# Interface edits in a minibinder against UPF0235 protein A4R35_16005

A tyrosine next to an arginine in a helical segment marks the binding site on UPF0235 protein A4R35_16005 from Thermogemmatispora. The site continues across neighboring strands to a glycine-alanine loop, and a 63-residue minibinder covers it with two helices.

Target sequence: MLRIQVRVTPGSRREALEWDGSSLRAWVRAPAREGEANAALIALVARHLGIKRYQVSIVHGAAAREKVLALEGLTLEEVQRRLGHTP

Starting binder: SSLLSPEEAMSILSINAKTIVEDGAKDPERVVRDILQMMPLTDRQKRIYFRIFMRLIRERAAQ

Predicted structure:
């Protein structure tokens, strides 16, 4: 599995994912409570990478804005290619 | 990095159990082992949390 750091902004007016070459920034509409933001984060990342949600795991920082994700089935090169394009 | 608190570990297990069941992972035991290897846990904690994680998956799958 591949480890990627992510900084999450919950309760956002927009839903967005940005890649800076080494880490993610994520904006989710869900509030920061009871796993709602975490579920939205997983869905957002899986959608942008074109992988299933169970291939995106939170492995550290479940209660923090700065989290560590583990990605199954992708290399860093594939992540960079899939997230490096401007939509 | 520092080891996870039991509270944070249980939260992580619950979040990931949901996606494993809902997306219909074909080999949930393999996915669980891979996730635990990526978490900051001792080998003893990984063994304990493996049993808990599989129970959460089975319980959710039975709903």
């Amino acid at each position: 599995m591949l480890r990627i750091q992510v900084r999450v902004t919950p309760g956002s007016r927009r839903e967005a994912l940005e890649w800076d070459g080494s880490s993610l920034r994520a904006w989710v509409r869900a509030p920061a409570r009871e796993g709602e933001a975490n579920a939205a984060l997983i869905a957002l990342v899986a959608r942008h990478l074109g992988i299933k949600r169970y291939q995106v795991s939170i492995v550290h920082g479940a209660a923090a804005r700065e989290k560590v994700l583990a990605l199954e089935g992708l290399t860093l090169e594939e992540v960079q290619r899939r997230l490096g394009h401007t939509p | 990095s520092s080891l996870l608190s039991p509270e944070e570990a249980m939260s992580i297990l619950s979040i990931n159990a949901k996606t494993i069941v809902e997306d219909g992972a074909k080999d949930p035991e393999r996915v669980v082992r891979d996730i635990l290897q990526m978490m900051p846990l001792t080998d003893r904690q990984k063994r304990i949390y493996f049993r808990i994680f599989m129970r959460l998956i089975r319980e959710r799958a039975a709903q």

All structures and outcomes here are computational predictions, and none has been checked by experiment.

Initially, binder helix 1 runs from target Gly61 and Ala62 past Ile58 to Arg53 and Tyr54, while helix 2 reaches target Met1, Arg3, Ser57 and Val59. Each variant is made from and compared with the parent sequence, meaning the best design up to that point.

## 1. E8R and A25L

Together, E8R and A25L are strongly disfavored by the calculation. In the parent, binder Glu8 hydrogen-bonds to the backbone of target Gly61 and Ala62, and binder loop residue Ala25 rests against target Tyr54. The variant cannot be placed reliably. Arginine probably cannot replace the carboxylate as a hydrogen-bond acceptor, but the bulkier leucine may also contribute.

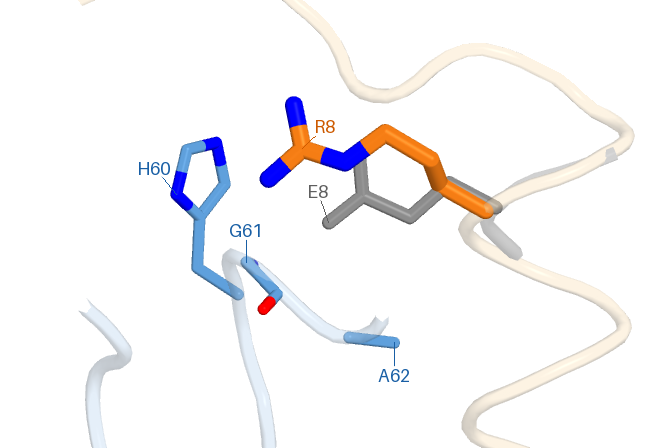
E8R, laid onto the parent's pose, with the old side chain gray, the new one orange and target His60, Gly61 and Ala62 blue. Dashes in these pictures mark polar contacts in a single prediction; the description keeps to bonds found in a majority of the models.

## 2. T19V and K26P

The pair T19V and K26P is predicted to be beneficial. On binder helix 1, Val19 keeps threonine's contacts with target Ile42, Arg53 and Tyr54. In the binder loop, Pro26 meets Tyr54, whereas lysine had no lasting partner. Added nonpolar contact and a stiffer loop may outweigh the loss of binder Ile12 and Ile15 contacts with target Ile58, and of binder Val31 with Tyr54. Both edits are carried forward.

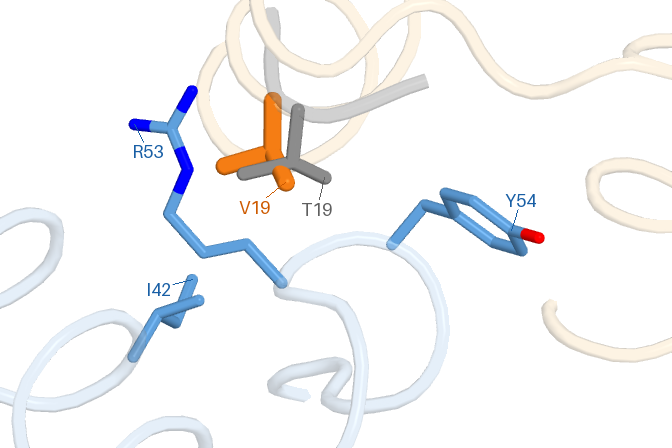
T19V beside target Ile42, Arg53 and Tyr54.

## 3. A25G and I35K

With A25G and I35K, the modelled interaction gets much weaker. Binder Gly25 loses most of alanine's contact with target Tyr54. On helix 2, Lys35 stays against target Ser57 and adds hydrogen bonds to it and the Tyr54 backbone, but binder Asn16 and Met38 lose their packing with target Ser57 and Val59, respectively. A looser loop or a partly buried charge may cost more than the new bonds return.

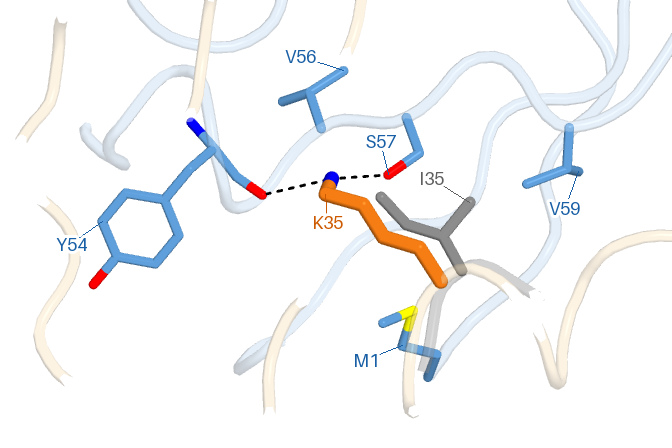
I35K among target Met1, Tyr54, Val56, Ser57 and Val59.

## 4. M38N

M38N is predicted to be neutral. Met38, on binder helix 2, lies against target Met1, Arg3, Val59 and Ala70, with a backbone hydrogen bond to Arg3. Asparagine loses Met1 but keeps the other neighbors and also hydrogen-bonds to Arg3, which may explain the tolerance. The parent sequence stays.

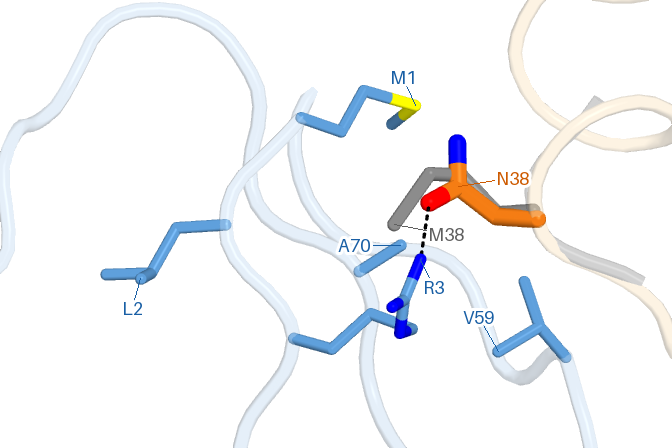
M38N with target Met1, Leu2, Arg3, Val59 and Ala70.

## 5. I15H and R30V

Combining I15H with R30V is expected to hurt severely. In the parent, Ile15 on helix 1 touches target Asn38, and Arg30 on helix 2 forms a salt bridge with target Glu72. No dependable arrangement emerges for the variant, so the polar ring, the lost charge pair or both could be responsible.

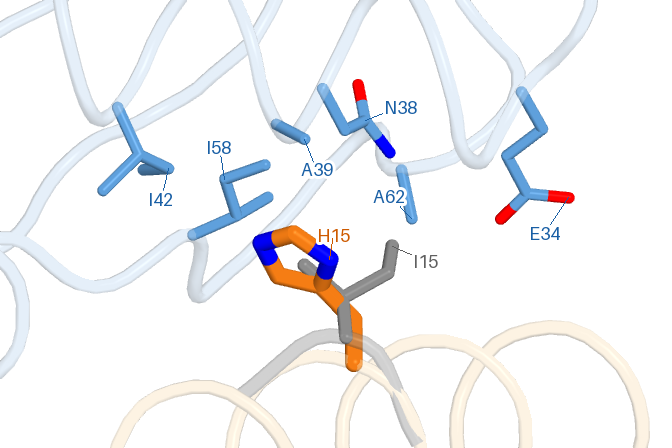
I15H near target Asn38, Ile42, Ile58 and Ala62.

## 6. D23V and D34A

D23V with D34A is predicted to diminish binding sharply, and the binder's placement becomes uncertain. The parent's Asp23, on helix 1, forms a salt bridge with target Arg53 and hydrogen-bonds to the backbone of Arg53 and Tyr54. Its Asp34, on helix 2, touches target Met1 and sits near the like charge of Glu72. Losing the Asp23 network seems the likelier cause, though the edits are not separated.

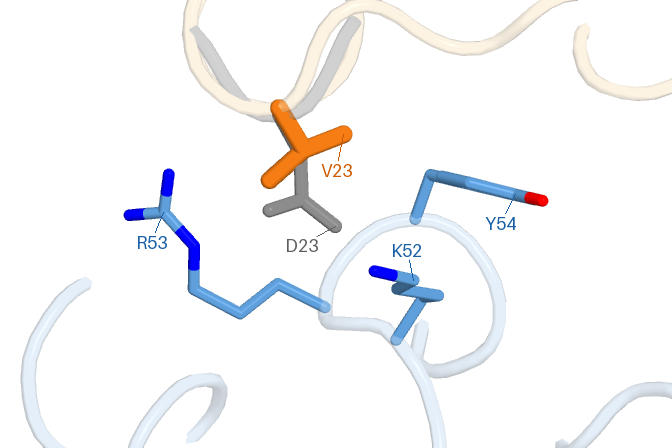
D23V laid onto the parent's pose, beside target Lys52, Arg53 and Tyr54.

## 7. V31L

The calculation favors V31L. Val31 on binder helix 2 only grazes target Tyr54 and Glu72, whereas leucine settles against Tyr54. Binder Ile12 also regains contact with target Ile58. The longer hydrocarbon side chain probably closes a gap beside the aromatic ring, and the edit joins the parent sequence.

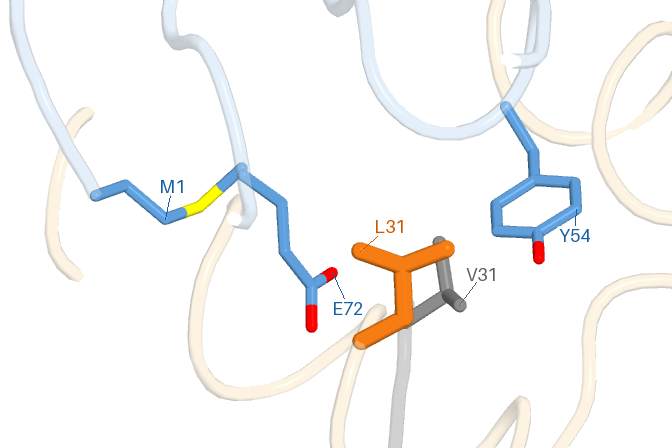
V31L with target Met1, Tyr54 and Glu72.

## 8. E8I and L31N

The variant carrying E8I and L31N is predicted to be highly deleterious. Binder Ile8 loses glutamate's hydrogen bonds to target Gly61 and Ala62, and Asn31 trades packing against target Tyr54 for a hydrogen bond to its backbone. Binder Leu4 and Ile12 also part from target His60 and Ile58, respectively. The new bond apparently cannot offset losses at both ends of the site.

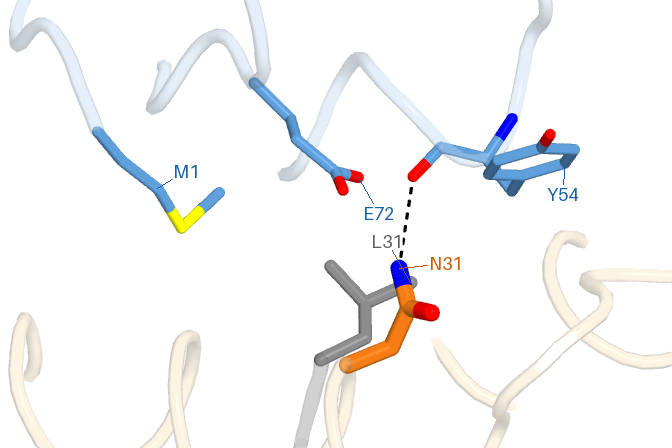
L31N beside target Met1, Tyr54 and Glu72.

## 9. V19E and R30P

V19E and R30P make the modelled interaction far weaker. The binder adopts a different pose, in which Glu19 pairs with target Arg3, replacing valine's contacts with Ile42, Arg53 and Tyr54. Binder Pro30 loses arginine's salt bridge to target Glu72. Proline may distort helix 2, and the new charge may encourage the shift.

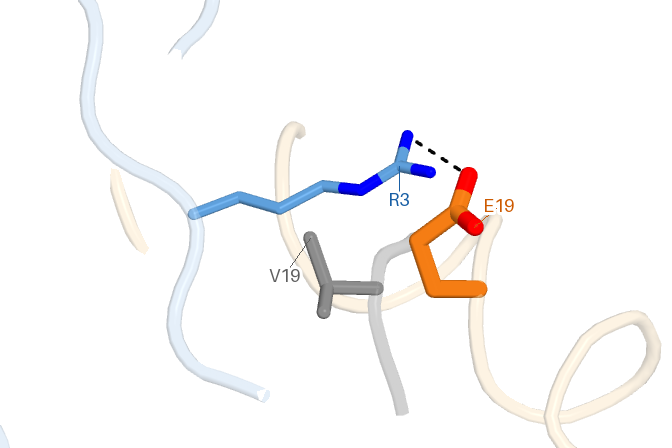
V19E and target Arg3, with the old binder laid onto the new pose.

## 10. M38N

In the parent that now contains Leu31, M38N is expected to make little difference. Asparagine again gives up methionine's contact with target Met1 while retaining Arg3, Val59 and Ala70, suggesting that reaching Met1 from this position is dispensable. The edit is not kept.

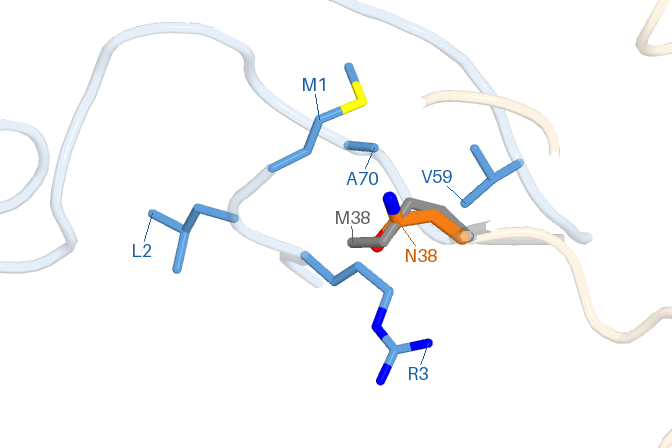
M38N among target Met1, Leu2, Arg3, Val59 and Ala70.

## 11. N16S and D34K

N16S and D34K together are predicted to boost binding. Binder Lys34 keeps the contact with target Met1 and replaces a likely repulsion from Glu72 with a salt bridge. On helix 1, Ser16 only brushes target Ser57 and lacks asparagine's hydrogen bond to the Ile58 backbone.

Elsewhere, binder Glu8 gains packing against target Gly61 and Ala62, and binder Leu31 reaches Glu72. Binder Val19 loses target Ile42, and binder Asp23 its bond to the Tyr54 backbone. The charge reversal is a plausible source of the gain, but it is not tested alone. Both edits enter the parent sequence.

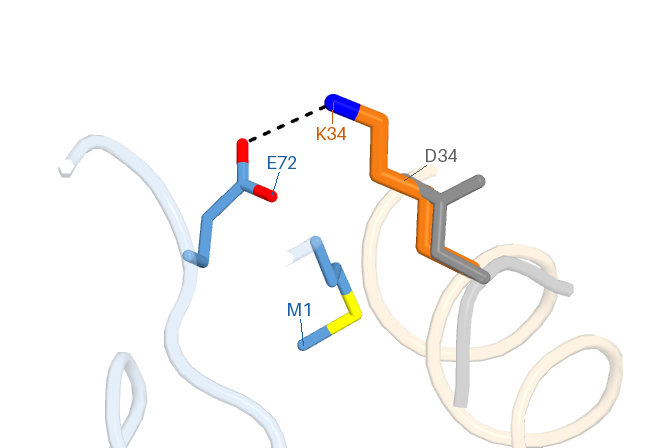
D34K with target Met1 and Glu72.

## 12. S16D and I20N

The calculation heavily disfavors S16D with I20N. In the parent, Ser16 and Ile20 on helix 1 make only marginal contact with target Ser57 and Tyr54, respectively, and the variant has no reliable placement. Such light contacts do not explain so large a loss, although burying a new charge may be costly.

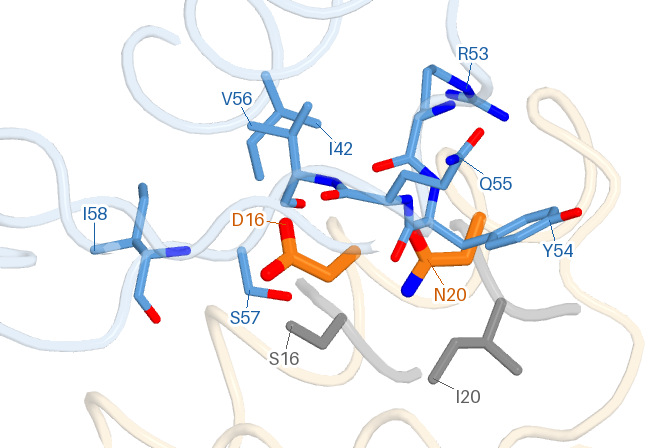
I20N and S16D laid onto the parent's pose, near target Arg53, Tyr54, Ser57 and Ile58.

## 13. L31V

The reversion L31V is expected to hurt. Binder Leu31 touches target Tyr54 and Glu72, while valine scarcely reaches Tyr54. This single edit mirrors variant 7 and supports the inference that leucine's extra reach matters, so Leu31 stays.

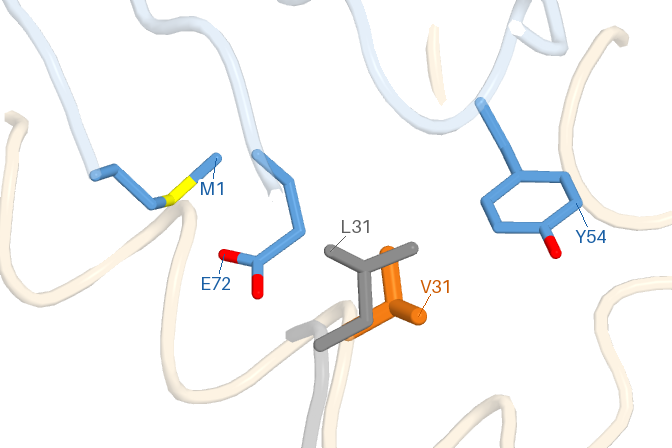
L31V next to target Met1, Tyr54 and Glu72.

## 14. M38Q

M38Q leaves the modelled interaction about as strong as before. Glutamine reproduces methionine's contacts with target Met1, Arg3, Val59 and Ala70, along with the backbone hydrogen bond to Arg3. A polar side chain of similar length appears acceptable here, but the parent retains Met38.

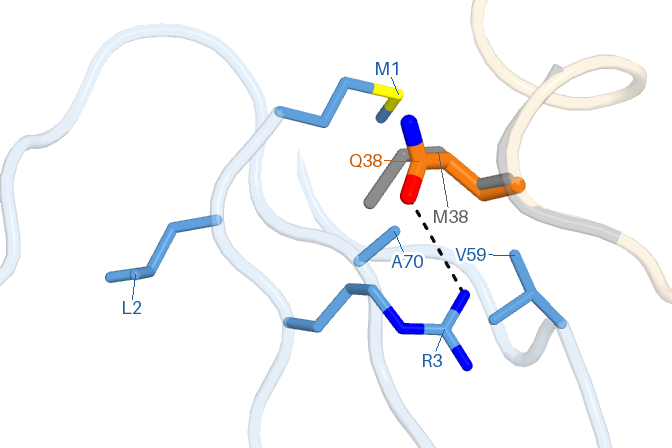
M38Q beside target Met1, Leu2, Arg3, Val59 and Ala70.

## 15. V19T and M38S

Taken together, V19T and M38S are predicted to be neutral. Binder Thr19 touches target Arg53 and Tyr54 as valine does, and Ser38 retains only target Val59 among methionine's partners. Unless the edits offset each other, neither parent side chain is essential. This hints that Pro26 contributes to the gain in variant 2, without isolating it. Neither edit is adopted.

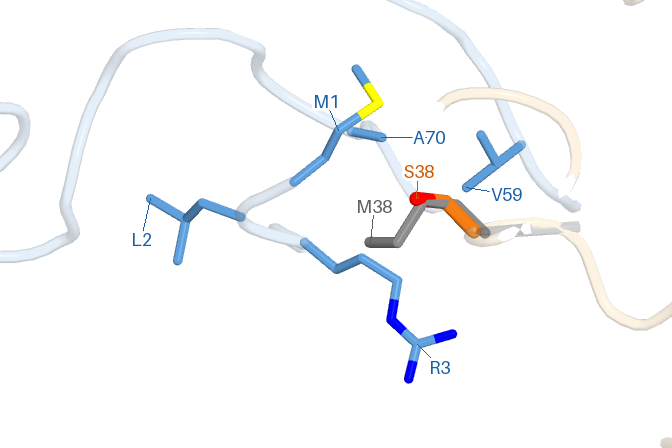
M38S with target Met1, Leu2, Arg3, Val59 and Ala70.

## 16. M39Y

M39Y is predicted to diminish binding. In the binder loop after helix 2, tyrosine keeps methionine's contact with target Val59 and adds a hydrogen bond to the Ile58 backbone. Binder Glu8 and Ile15 gain contacts with target Ala63 and Gly35, respectively. However, Glu8 loses its hydrogen bond and packing with target Gly61, and binder Leu4 leaves target His60. The bulky ring may shift helix 1 along the target loop.

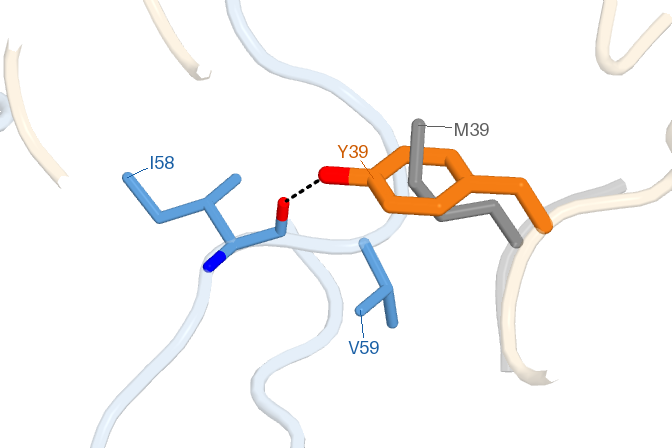
M39Y beside target Ile58 and Val59.

## 17. D23L and K34I

D23L plus K34I is strongly disfavored by the calculation. The edits remove the binder side chains that form salt bridges with target Arg53 and Glu72, and the complex can no longer be modelled with confidence. As in variant 6, nonpolar residues at both positions seem poorly matched to these charged partners, but their separate costs are unknown.

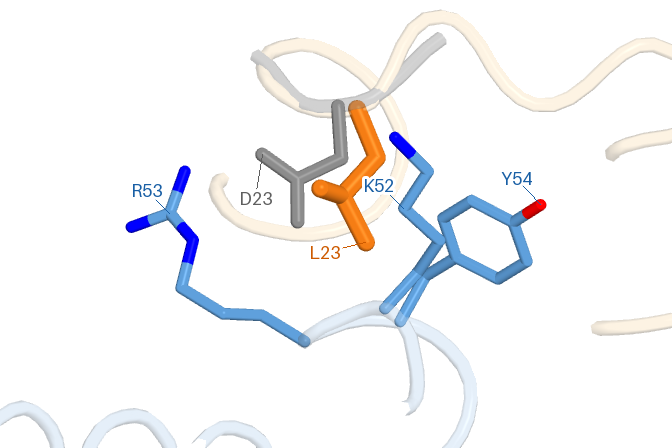
D23L laid onto the parent's pose, with target Lys52, Arg53 and Tyr54.

## 18. V19E and M38E

With V19E and M38E, the modelled interaction gets weaker. Binder Glu19 forms a salt bridge with target Arg53 but loses valine's contact with Tyr54. Binder Glu38 pairs with target Arg3 and still touches Met1, Val59 and Ala70. The new charge pairs may not repay the lost aromatic contact and the cost of stripping water from the carboxylates.

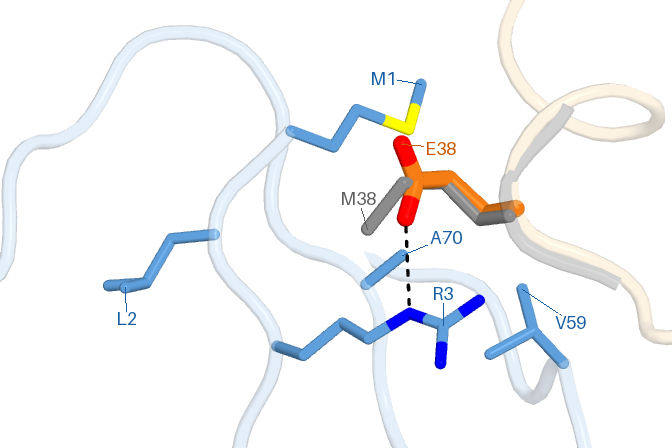
M38E among target Met1, Leu2, Arg3, Val59 and Ala70.

## 19. Q37D

Q37D is expected neither to help nor to hurt. At this position on binder helix 2, glutamine and aspartate both merely skim target Arg3, consistent with a peripheral role. Binder Ile15 gains contact with target Ile42 without evident benefit, and the parent sequence is unchanged.

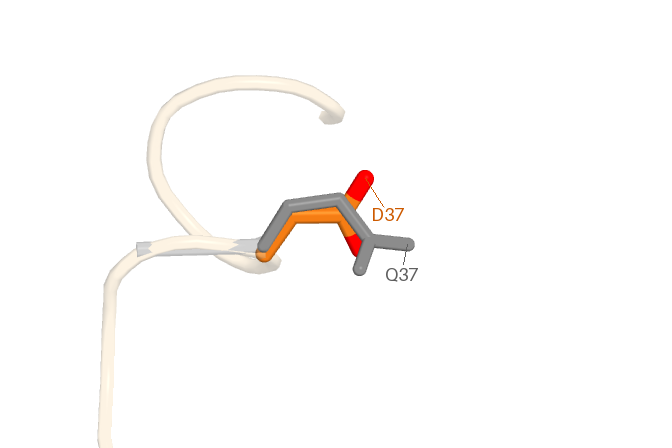
Q37D, with no target residue close enough to be drawn.

## The final design and what the predictions favor

The best design is variant 11, which carries N16S, T19V, K26P, V31L and D34K. The calculation favors it by a wide margin over the starting binder, and its interface is predicted with confidence.

Final binder: SSLLSPEEAMSILSISAKVIVEDGAPDPERLVRKILQMMPLTDRQKRIYFRIFMRLIRERAAQ

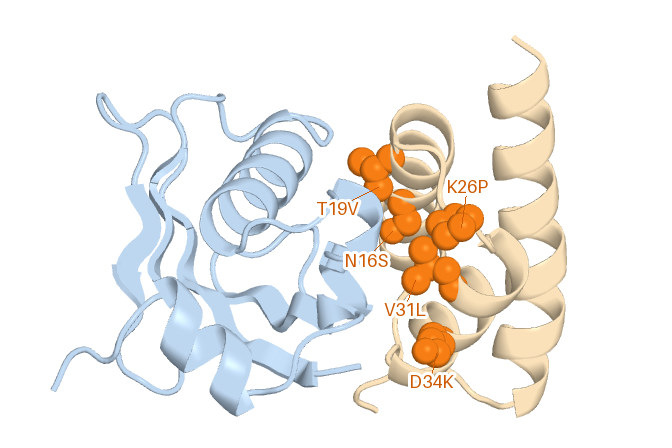
The final complex, with the target pale blue, the binder pale orange and side chains that differ from the start as orange spheres.

The predictions favor a binder that surrounds target Tyr54 with nonpolar side chains. Leucine at binder position 31 has the clearest support, since single edits in both directions prefer it to valine. Ala25, Pro26 and Val19 complete this patch, although threonine appears acceptable at position 19.

Beside the patch, the favored design matches charges: binder Glu22 and Asp23 face target Arg53, and binder Lys34 faces target Glu72. At the other end, binder Glu8 hydrogen-bonds to the backbone of target Gly61 and Ala62, while binder Ile12, Ile35 and Met39 cover the intervening strand. Evidence for positions 8, 23, 34 and 35 comes from paired edits, and positions 12 and 22 are supported by contacts alone. Position 38 accepts uncharged polar residues despite its broad contact, and position 37 accepts aspartate.

The predictions argue against valine at binder position 31 and tyrosine at 39. From paired edits, they also caution against replacing Glu8 or Asp23, placing glutamate at 19 or lysine at 35, and introducing histidine at 15, aspartate at 16, asparagine at 20 or proline within helix 2. In these models, a new hydrogen bond or salt bridge is no guarantee of improvement, particularly when contact with target Tyr54 or the Gly61 loop is given up.